The target is a bacterial Roadblock/LC7 domain-containing protein: MRRTDLPEFVGALEAPVERFAREAGLRLVLLINESGQVLAQRGFARALDVMGVASLGAGIQASSQALAVMLGERGFSHLHQGGAASQVFIGPFRTPAENLIVIAVFGEDSSLGLVQVFFGEFTGEVSRLPGWSAVRPTSDARAFERDLNAGLENLFGGASA

The starting design is a 68-residue minibinder: SSSSSSSSGEREEEEEVREILILMLEAQISPGVSALNEMQRKGDNDPEKMEAILAVVRRARELVAALQ

Predicted structure:
Amino acid sequence: MRRTDLPEFVGALEAPVERFAREAGLRLVLLINESGQVLAQRGFARALDVMGVASLGAGIQASSQALAVMLGERGFSHLHQGGAASQVFIGPFRTPAENLIVIAVFGEDSSLGLVQVFFGEFTGEVSRLPGWSAVRPTSDARAFERDLNAGLENLFGGASA
Amino acid sequence: SSSSSSSSGEREEEEEVREILILMLEAQISPGVSALNEMQRKGDNDPEKMEAILAVVRRARELVAALQ
Repeated sequence: MRRTDLPEFVGALEAPVERFAREAGLRLVLLINESGQVLAQRGFARALDVMGVASLGAGIQASSQALAVMLGERGFSHLHQGGAASQVFIGPFRTPAENLIVIAVFGEDSSLGLVQVFFGEFTGEVSRLPGWSAVRPTSDARAFERDLNAGLENLFGGASA
Repeated sequence: SSSSSSSSGEREEEEEVREILILMLEAQISPGVSALNEMQRKGDNDPEKMEAILAVVRRARELVAALQ
């Protein structure tokens, strides 16, 4: 059996990100980890734009977390800023493996309230994805194996055909 | 049908991304300012905390100015 755990797991983020963007009415969405590594994105036309937003977003979140700790808070739930035509939402969340950060852009067709509702659904969906605690422990071996096989079928069945 | 759309589209994309970056930085400035106001309200005069918050706010404002 060939192992494709990492590429398959990153690919599993695409559907939740697409659903979040569609349901929340997002123009752009970017999912990164705390180091600024891009895990998924939708709506960006150029790779340099993705890298720029990811890099700044990771820095902003790190600074905001440090401020929250200094003030005796556990952290801000999100950052939001609206301009004339666009609004930006930056929302950290936990997964079983690592903290992630959403950076979302929306306009008049959405609102912070809608974005927050669907962000909650999105983070729940992502946090429950199989594969975060992949190979451990033995009691989870059947769930992991089923998820791995399903992912391998999806990856090779779609890509090869 | 526009023969110059690729150049025009790239400029529009650059402007949109620049605006997004500015909004992201502004999103950081607001909680920094709120943190300073909260310290003042509580009578927390810790100079190390104050300087750390000011550094974040100041840096974000410098970057906004550079993007404009």

The binder's first helix lies across a largely hydrophobic site formed by target helix residues such as V53, L56 and I60 and strand residues such as L79, Q81 and V88. Its second helix meets target L67 and M70. All structures and binding outcomes here are computed, so experiments might show something different. Each round makes substitutions in the reference, the best design so far, which stays in place unless a variant beats it.

Round 1 makes L21→I + A27→L. Binder L21 rests on target V53 and L56, and A27 on target L79 and H80. Is the result predicted to be a worse binder than the reference? Yes, far worse. I21 trades target V53 for L155, while L27 reaches further, to target Q81 and I90. Binder M24 loses its own contact with that I90, which suggests crowding, though either substitution could be responsible.

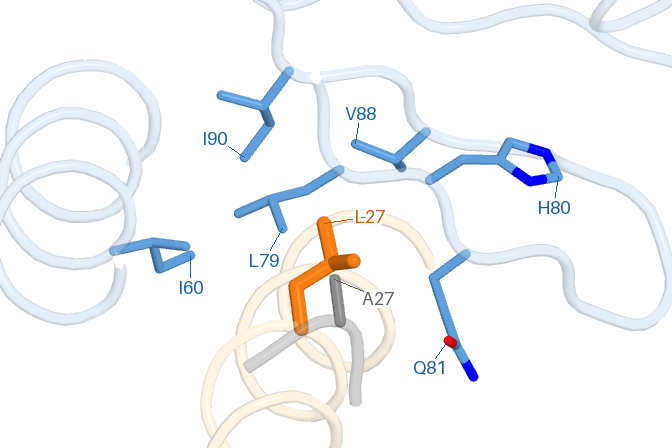
A27→L near target L79, H80, Q81 and I90, with the old binder laid onto the new pose, the old side chain gray, the new one orange and target residues blue. Throughout, dashed lines are the polar contacts of just the one model drawn; only those that persist from model to model count as bonds in the text.

Round 2 tries L21→M + E38→K. Binder L21 touches target V53 and L56, while E38 has no lasting partner. Does the pair bring about stronger predicted binding? Yes, stronger binding results, and this becomes the reference. M21 keeps both contacts and adds target G52, and K38 forms a salt bridge with target E73. Flexible methionine may fit this helix surface better than branched leucine or isoleucine, but the new charge pairing could equally explain the gain.

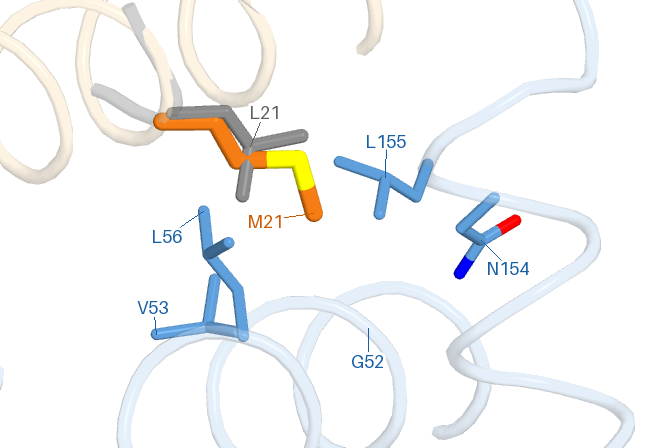
L21→M beside target G52, V53 and L56, with the old binder laid onto the new pose.

Round 3 brings Q28→D + K49→F. Binder Q28 lies against target I60 and hydrogen-bonds to its backbone and to target S63 and S64; K49 leans on target M70. What is this likely to do to binding? The model says diminish it, greatly. D28 loses the bonds to target I60 and S64, and F49 only grazes target M70. Aspartate is shorter than glutamine and lacks its amide donor, which may account for part of the loss.

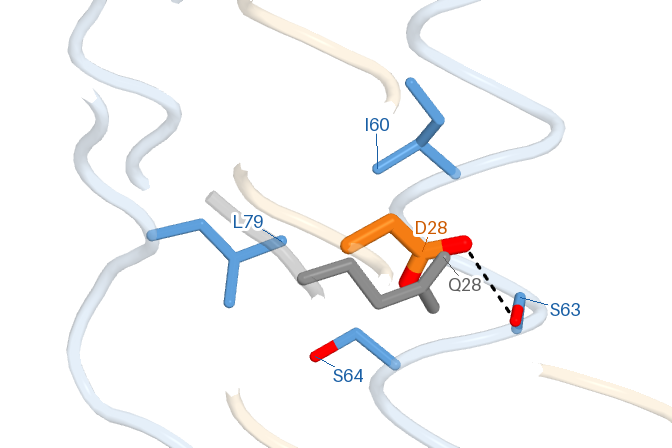
Q28→D among target I60, S63 and S64.

Round 4 makes E19→I + Q28→N. Binder E19 just brushes target A85 and S86, and Q28 bonds to target I60, S63 and S64. Is this variant a weaker or stronger partner in the model? Weaker, it appears. I19 finds no lasting contact, and N28 retains the bond to target S63 but drops the others. Since asparagine still has an amide, glutamine's reach seems to matter too.

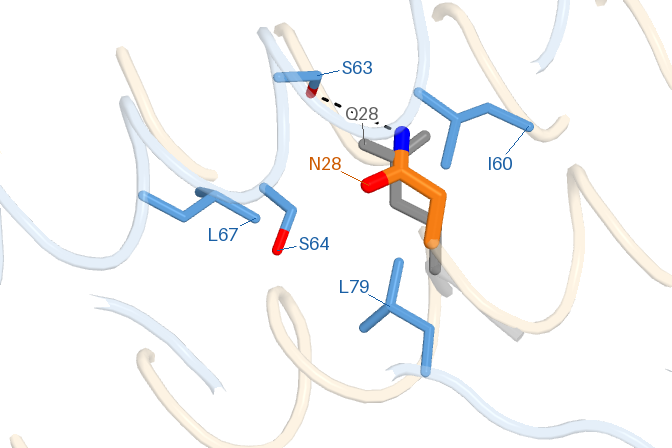
Q28→N with target I60, S63 and S64.

Round 5 introduces E16→F + S30→N. Binder E16 skims target R27, and S30 has no regular contact. Does this sacrifice predicted binding strength? No, strength improves, and both substitutions enter the reference. F16 settles against target R27 and L28, and N30 hydrogen-bonds to target Q81. A ring can cover the greasy parts of arginine and leucine, while an amide suits glutamine, so both may contribute.

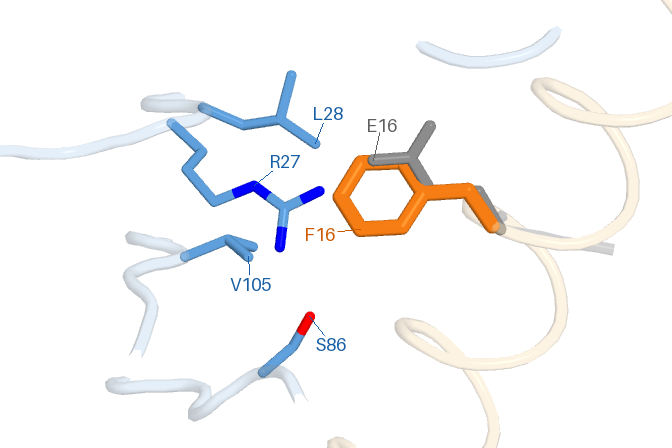
E16→F next to target R27 and L28.

Round 6 tests E13→D + A52→W. Binder E13 sits near the like charge of target D49, and A52 touches target M70. What verdict would you give the pair? Unfavourable; computed binding goes down. D13 only grazes target A45. W52 spreads over target A66, L67 and M70, but binder Q28 loses its bonds to target I60 and S64. The large ring may gain local contact at the expense of the fit nearby.

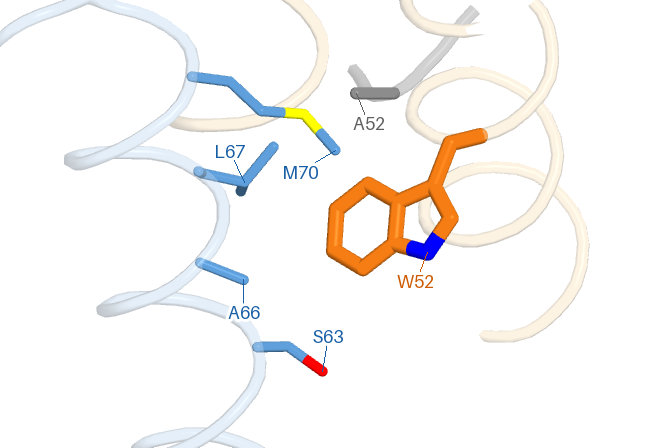
A52→W by target A66, L67 and M70.

Round 7 makes E10→F + A52→S. Binder E10 has no steady partner in this reference, and A52 meets target M70. Is the design predicted to bind worse afterwards? Yes, it binds worse. F10 hardly reaches target R46, and binder E14 loses its salt bridge to that arginine. S52 still touches target M70, though a hydroxyl probably suits methionine less well than alanine's methyl does.

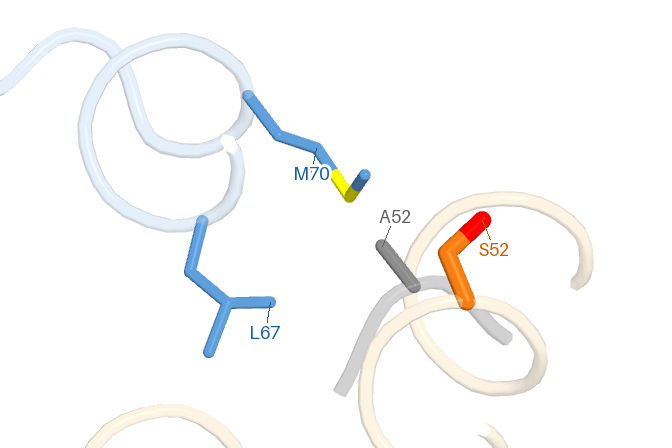
A52→S facing target L67 and M70.

Round 8 tries L23→S + A27→F. Binder L23 lies across target Q81, S86 and V88, and A27 against target L79 and H80. Does this strengthen modelled binding? No, binding weakens sharply. The variant cannot be placed reliably on the target, so its contacts are unknown. Losing leucine's hydrophobic surface and forcing a ring into alanine's space are both plausible causes.

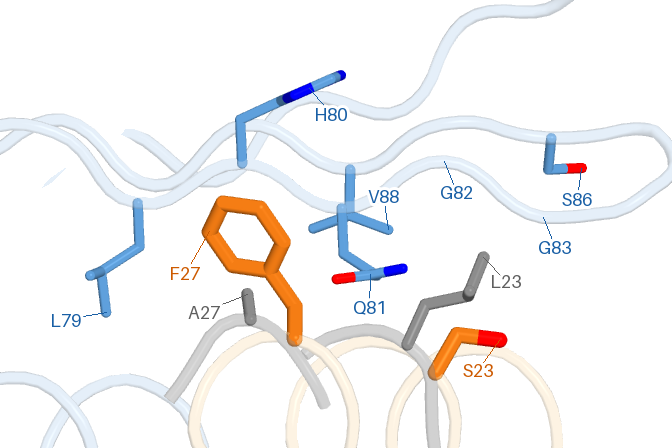
L23→S + A27→F near target L79, H80, Q81, S86 and V88, with the variant laid onto the earlier design's pose.

Round 9 brings E14→K + A27→Y. Binder E14 makes a salt bridge with target R46, and A27 touches target L79 and H80. What does the model expect this to do to binding? Diminish it, by a wide margin. K14, now carrying the same charge as the arginine, loses contact. Y27 extends to target Q81, and binder N30 loses its bond there. Charge reversal and crowding probably both hurt.

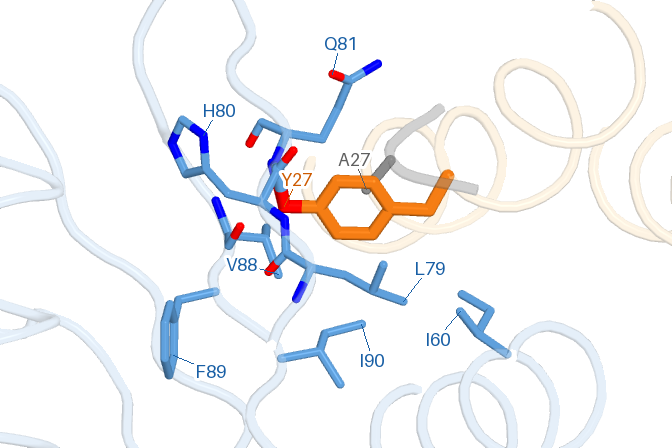
A27→Y against target L79, H80 and Q81.

Round 10 makes P31→E + M39→L. Binder P31 only grazes target L79, and M39 has no consistent contact. Is the variant predicted to be a weaker or stronger partner? Stronger, it appears, and it takes over as the reference. E31 hydrogen-bonds to target S64 and lies against target L67 and L79. L39 meets target L71, as do binder K38 and K42, although Q28 gives up its bonds to the target serines. Removing a proline may regularize the helix and help this whole stretch settle.

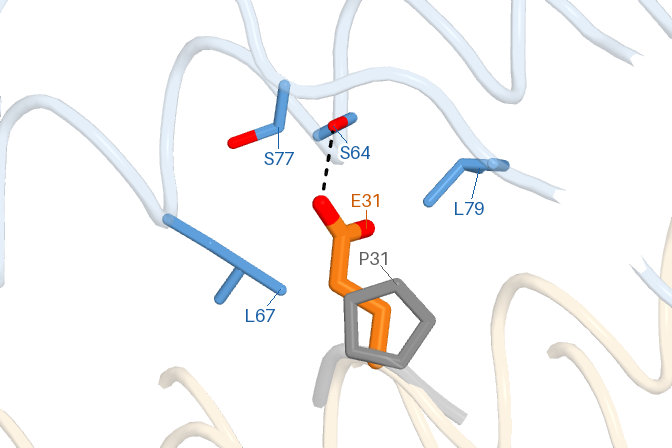
P31→E among target S64, L67 and L79, with the old binder laid onto the new pose.

Round 11 tests A27→I + E31→Q. Binder A27 now rests on target L79, while E31 bonds to target S64 and touches target L67 and L79. Does this sacrifice computed binding strength? Yes, some strength is lost. Q31 keeps the serine bond but leaves target L67. I27 adds target H80 and Q81, while binder Q28 loses its bond to the target I60 backbone. Every larger residue at position 27 has accompanied a loss, which suggests a tight space.

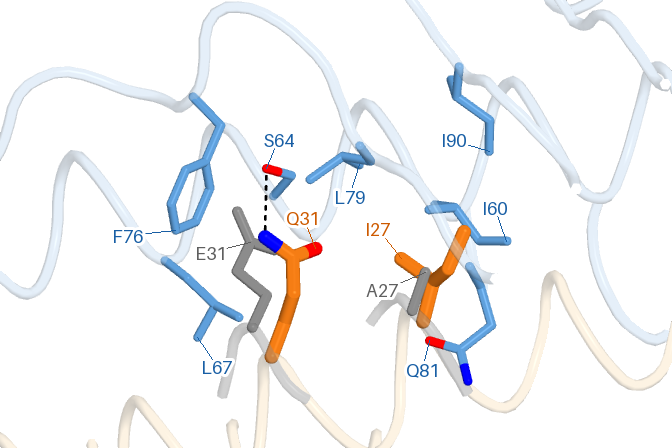
A27→I + E31→Q with target I60, S64, L67, L79 and Q81.

Round 12 introduces A35→K + L63→A. Binder A35 touches target L71, and L63 touches target F156. What verdict would you give this pair? Neutral; predicted binding is about flat, and the reference stays. K35 adds a salt bridge to target E73, A63 loses contact, and binder Q28 and E31 lose hydrogen bonds. Gains and losses may cancel, or neither position may matter much.

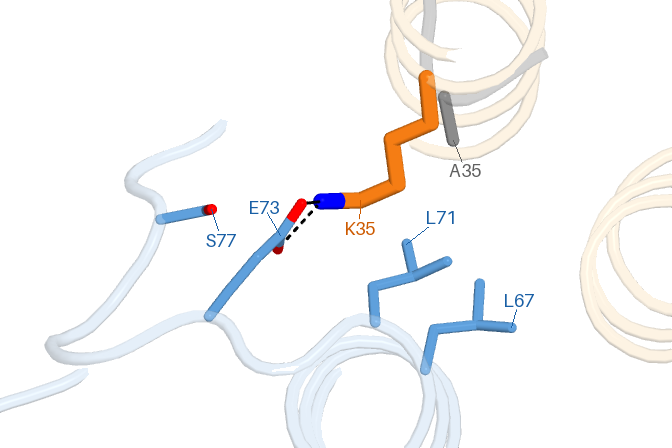
A35→K beside target L71 and E73.

Round 13 makes L23→D + E26→R. Binder L23 covers target Q81, S86 and V88, and E26 leans on target Q81. Is this a worse binder than the reference in the model? Yes, much worse. The binder shifts on the target, D23 keeps only target Q81, and R26 has no stable partner. A short, charged side chain is probably a poor replacement for leucine over the target's valine.

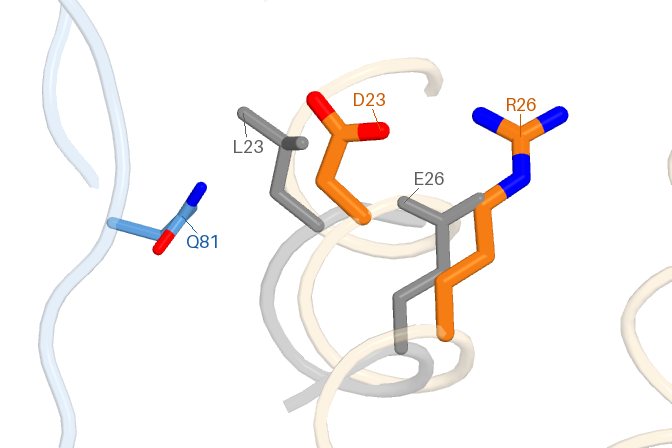
L23→D + E26→R near target Q81, with the old binder laid onto the new pose.

Round 14 tries L23→H + K49→L. Binder L23 spans target Q81, S86 and V88, and K49 rests on target M70. Does stronger predicted binding follow? No, binding weakens. H23 keeps leucine's contacts, adds target G82 and hydrogen-bonds to target S86, while L49 stays on target M70. These contacts do not explain the decline, though partly burying a polar ring may cost more than its bonds repay.

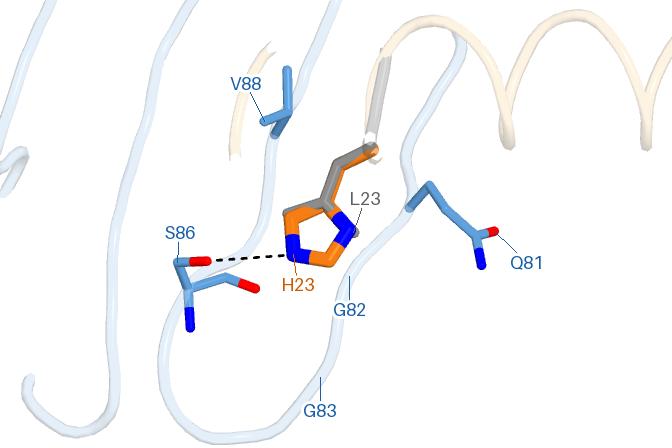
L23→H with target Q81, G82, S86 and V88.

Round 15 brings Q28→V + R59→I. Binder Q28 touches target I60 and bonds to its backbone, and R59 lies against target L152. What is the likely effect on modelled binding? It diminishes. V28 still touches target I60 but has no side-chain donor, and I59 loses contact. As with aspartate and asparagine, the missing backbone bond is a plausible cause, although other variants lose it at little apparent cost.

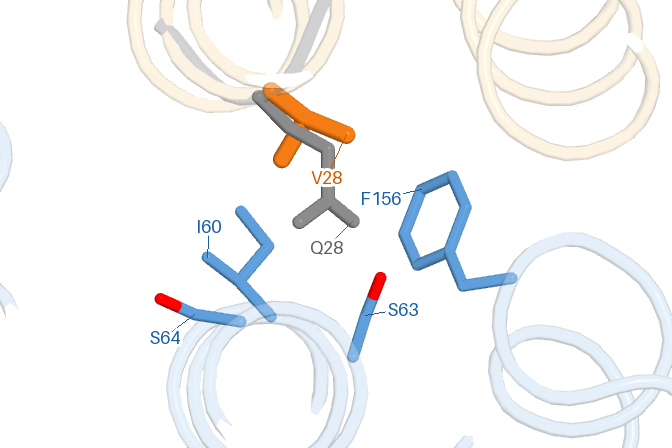
Q28→V near target I60, S63 and S64.

Round 16 makes F16→L + L63→M. Binder F16 sits on target R27, L28 and V105, and L63 on target F156. Is this a weaker or stronger predicted partner? Apparently neither, so the reference is kept. L16 holds only target L28, and M63 just brushes target L56. A smaller hydrophobic residue may suffice at position 16, perhaps helped by new bonds from binder E13 and E19 to the target backbone.

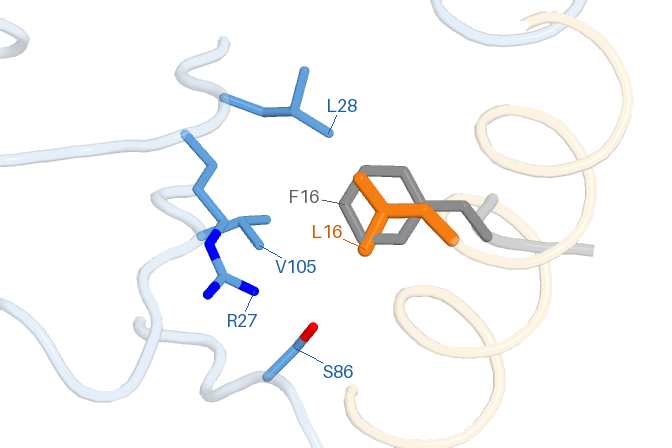
F16→L by target R27, L28 and V105.

Round 17 tests M24→V + L39→M. Binder M24 nestles among target V53, L56, I60, I90 and I103, and L39 touches target L71. Does this sacrifice predicted strength? Yes, a great deal. V24 no longer reaches target V53 or I103, while M39 stays on target L71. Valine probably leaves the hydrophobic pocket underfilled, though the return to methionine at 39 may share the blame.

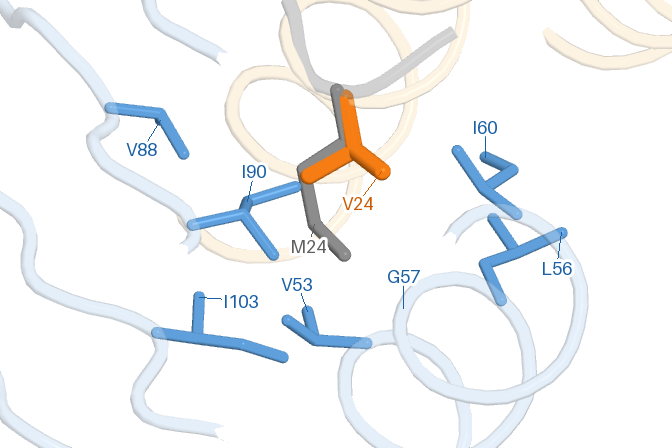
M24→V among target V53, L56, I60, I90 and I103.

Round 18 introduces A35→M + L63→Y. Binder A35 meets target L71, and L63 meets target F156. What verdict would you give these substitutions? Neutral; computed binding holds roughly level, and the reference is unchanged. M35 adds target L67 as binder E31 loses it, and Y63 makes no lasting contact. Position 35 seems to have room for long side chains, and the contact at 63 looks dispensable.

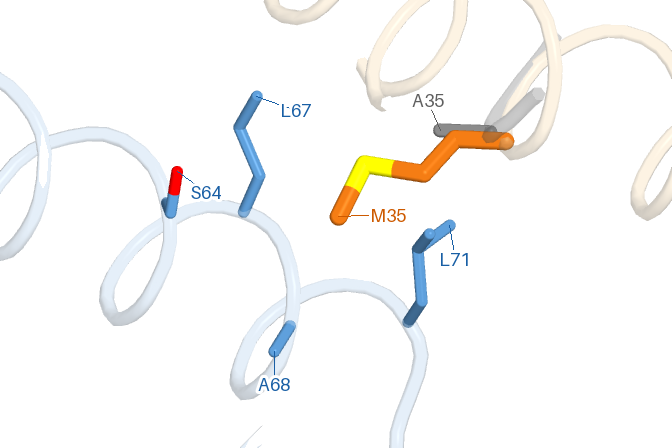
A35→M next to target L67 and L71.

Round 19 makes L25→Q + E31→L. Binder L25 lies on target L56, while E31 bonds to target S64 and touches target L67 and L79. Is the result predicted to bind worse than the reference? Yes, it binds worse. Q25 now presents a polar amide to target L56. L31 adds target F76 but cannot hydrogen-bond to target S64. Each substitution may mismatch the polarity of its partner.

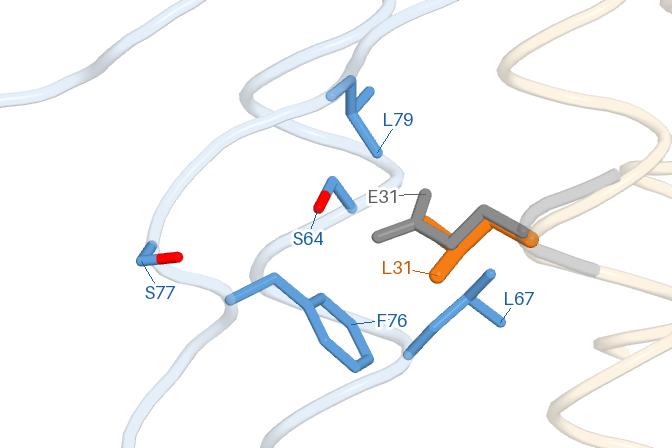
E31→L with target S64, L67, F76 and L79.

The best design comes from round 10 and is predicted to bind far better than the start, with a confidently modelled interface. It carries E16→F + L21→M + S30→N + P31→E + E38→K + M39→L: SSSSSSSSGEREEEEFVREIMILMLEAQINEGVSALNKLQRKGDNDPEKMEAILAVVRRARELVAALQ

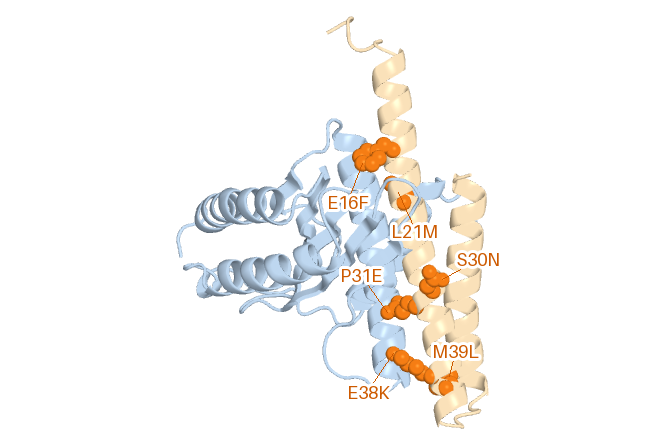
The whole final complex, with the target pale blue, the binder pale orange and the side chains that differ from the start as orange spheres.

Because substitutions always come in pairs, the preference at any one position is an inference. The predictions favor an interface carried by the binder's first helix, with a hydrophobic centre. That means a long methionine at 24 reaching target V53, I90 and I103, leucine at 23 over target V88, and methionine at 21 and leucine at 25 on target L56. Alanine at 27 fits close to target L79. Further out, they favor phenylalanine or leucine at 16 on target L28, and leucine at 39 on target L71.

Around this centre, the favored polar residues are glutamine at 28 for the target I60 backbone, asparagine at 30 for target Q81, and glutamate in place of proline at 31 for target S64. Glutamate at 14 and lysine at 38 complement target R46 and E73. On the second helix, K49 and a small, nonpolar A52 are best left against target M70. Position 63 appears tolerant, as does 35 on the first helix.

The predictions argue against bulk at 27, shorter side chains at 24 or 28, polar residues at 23 and a positive charge at 14. They also show that a side chain can gain contacts while the design as a whole is modelled to bind worse, so each addition should leave its neighbours' fit intact.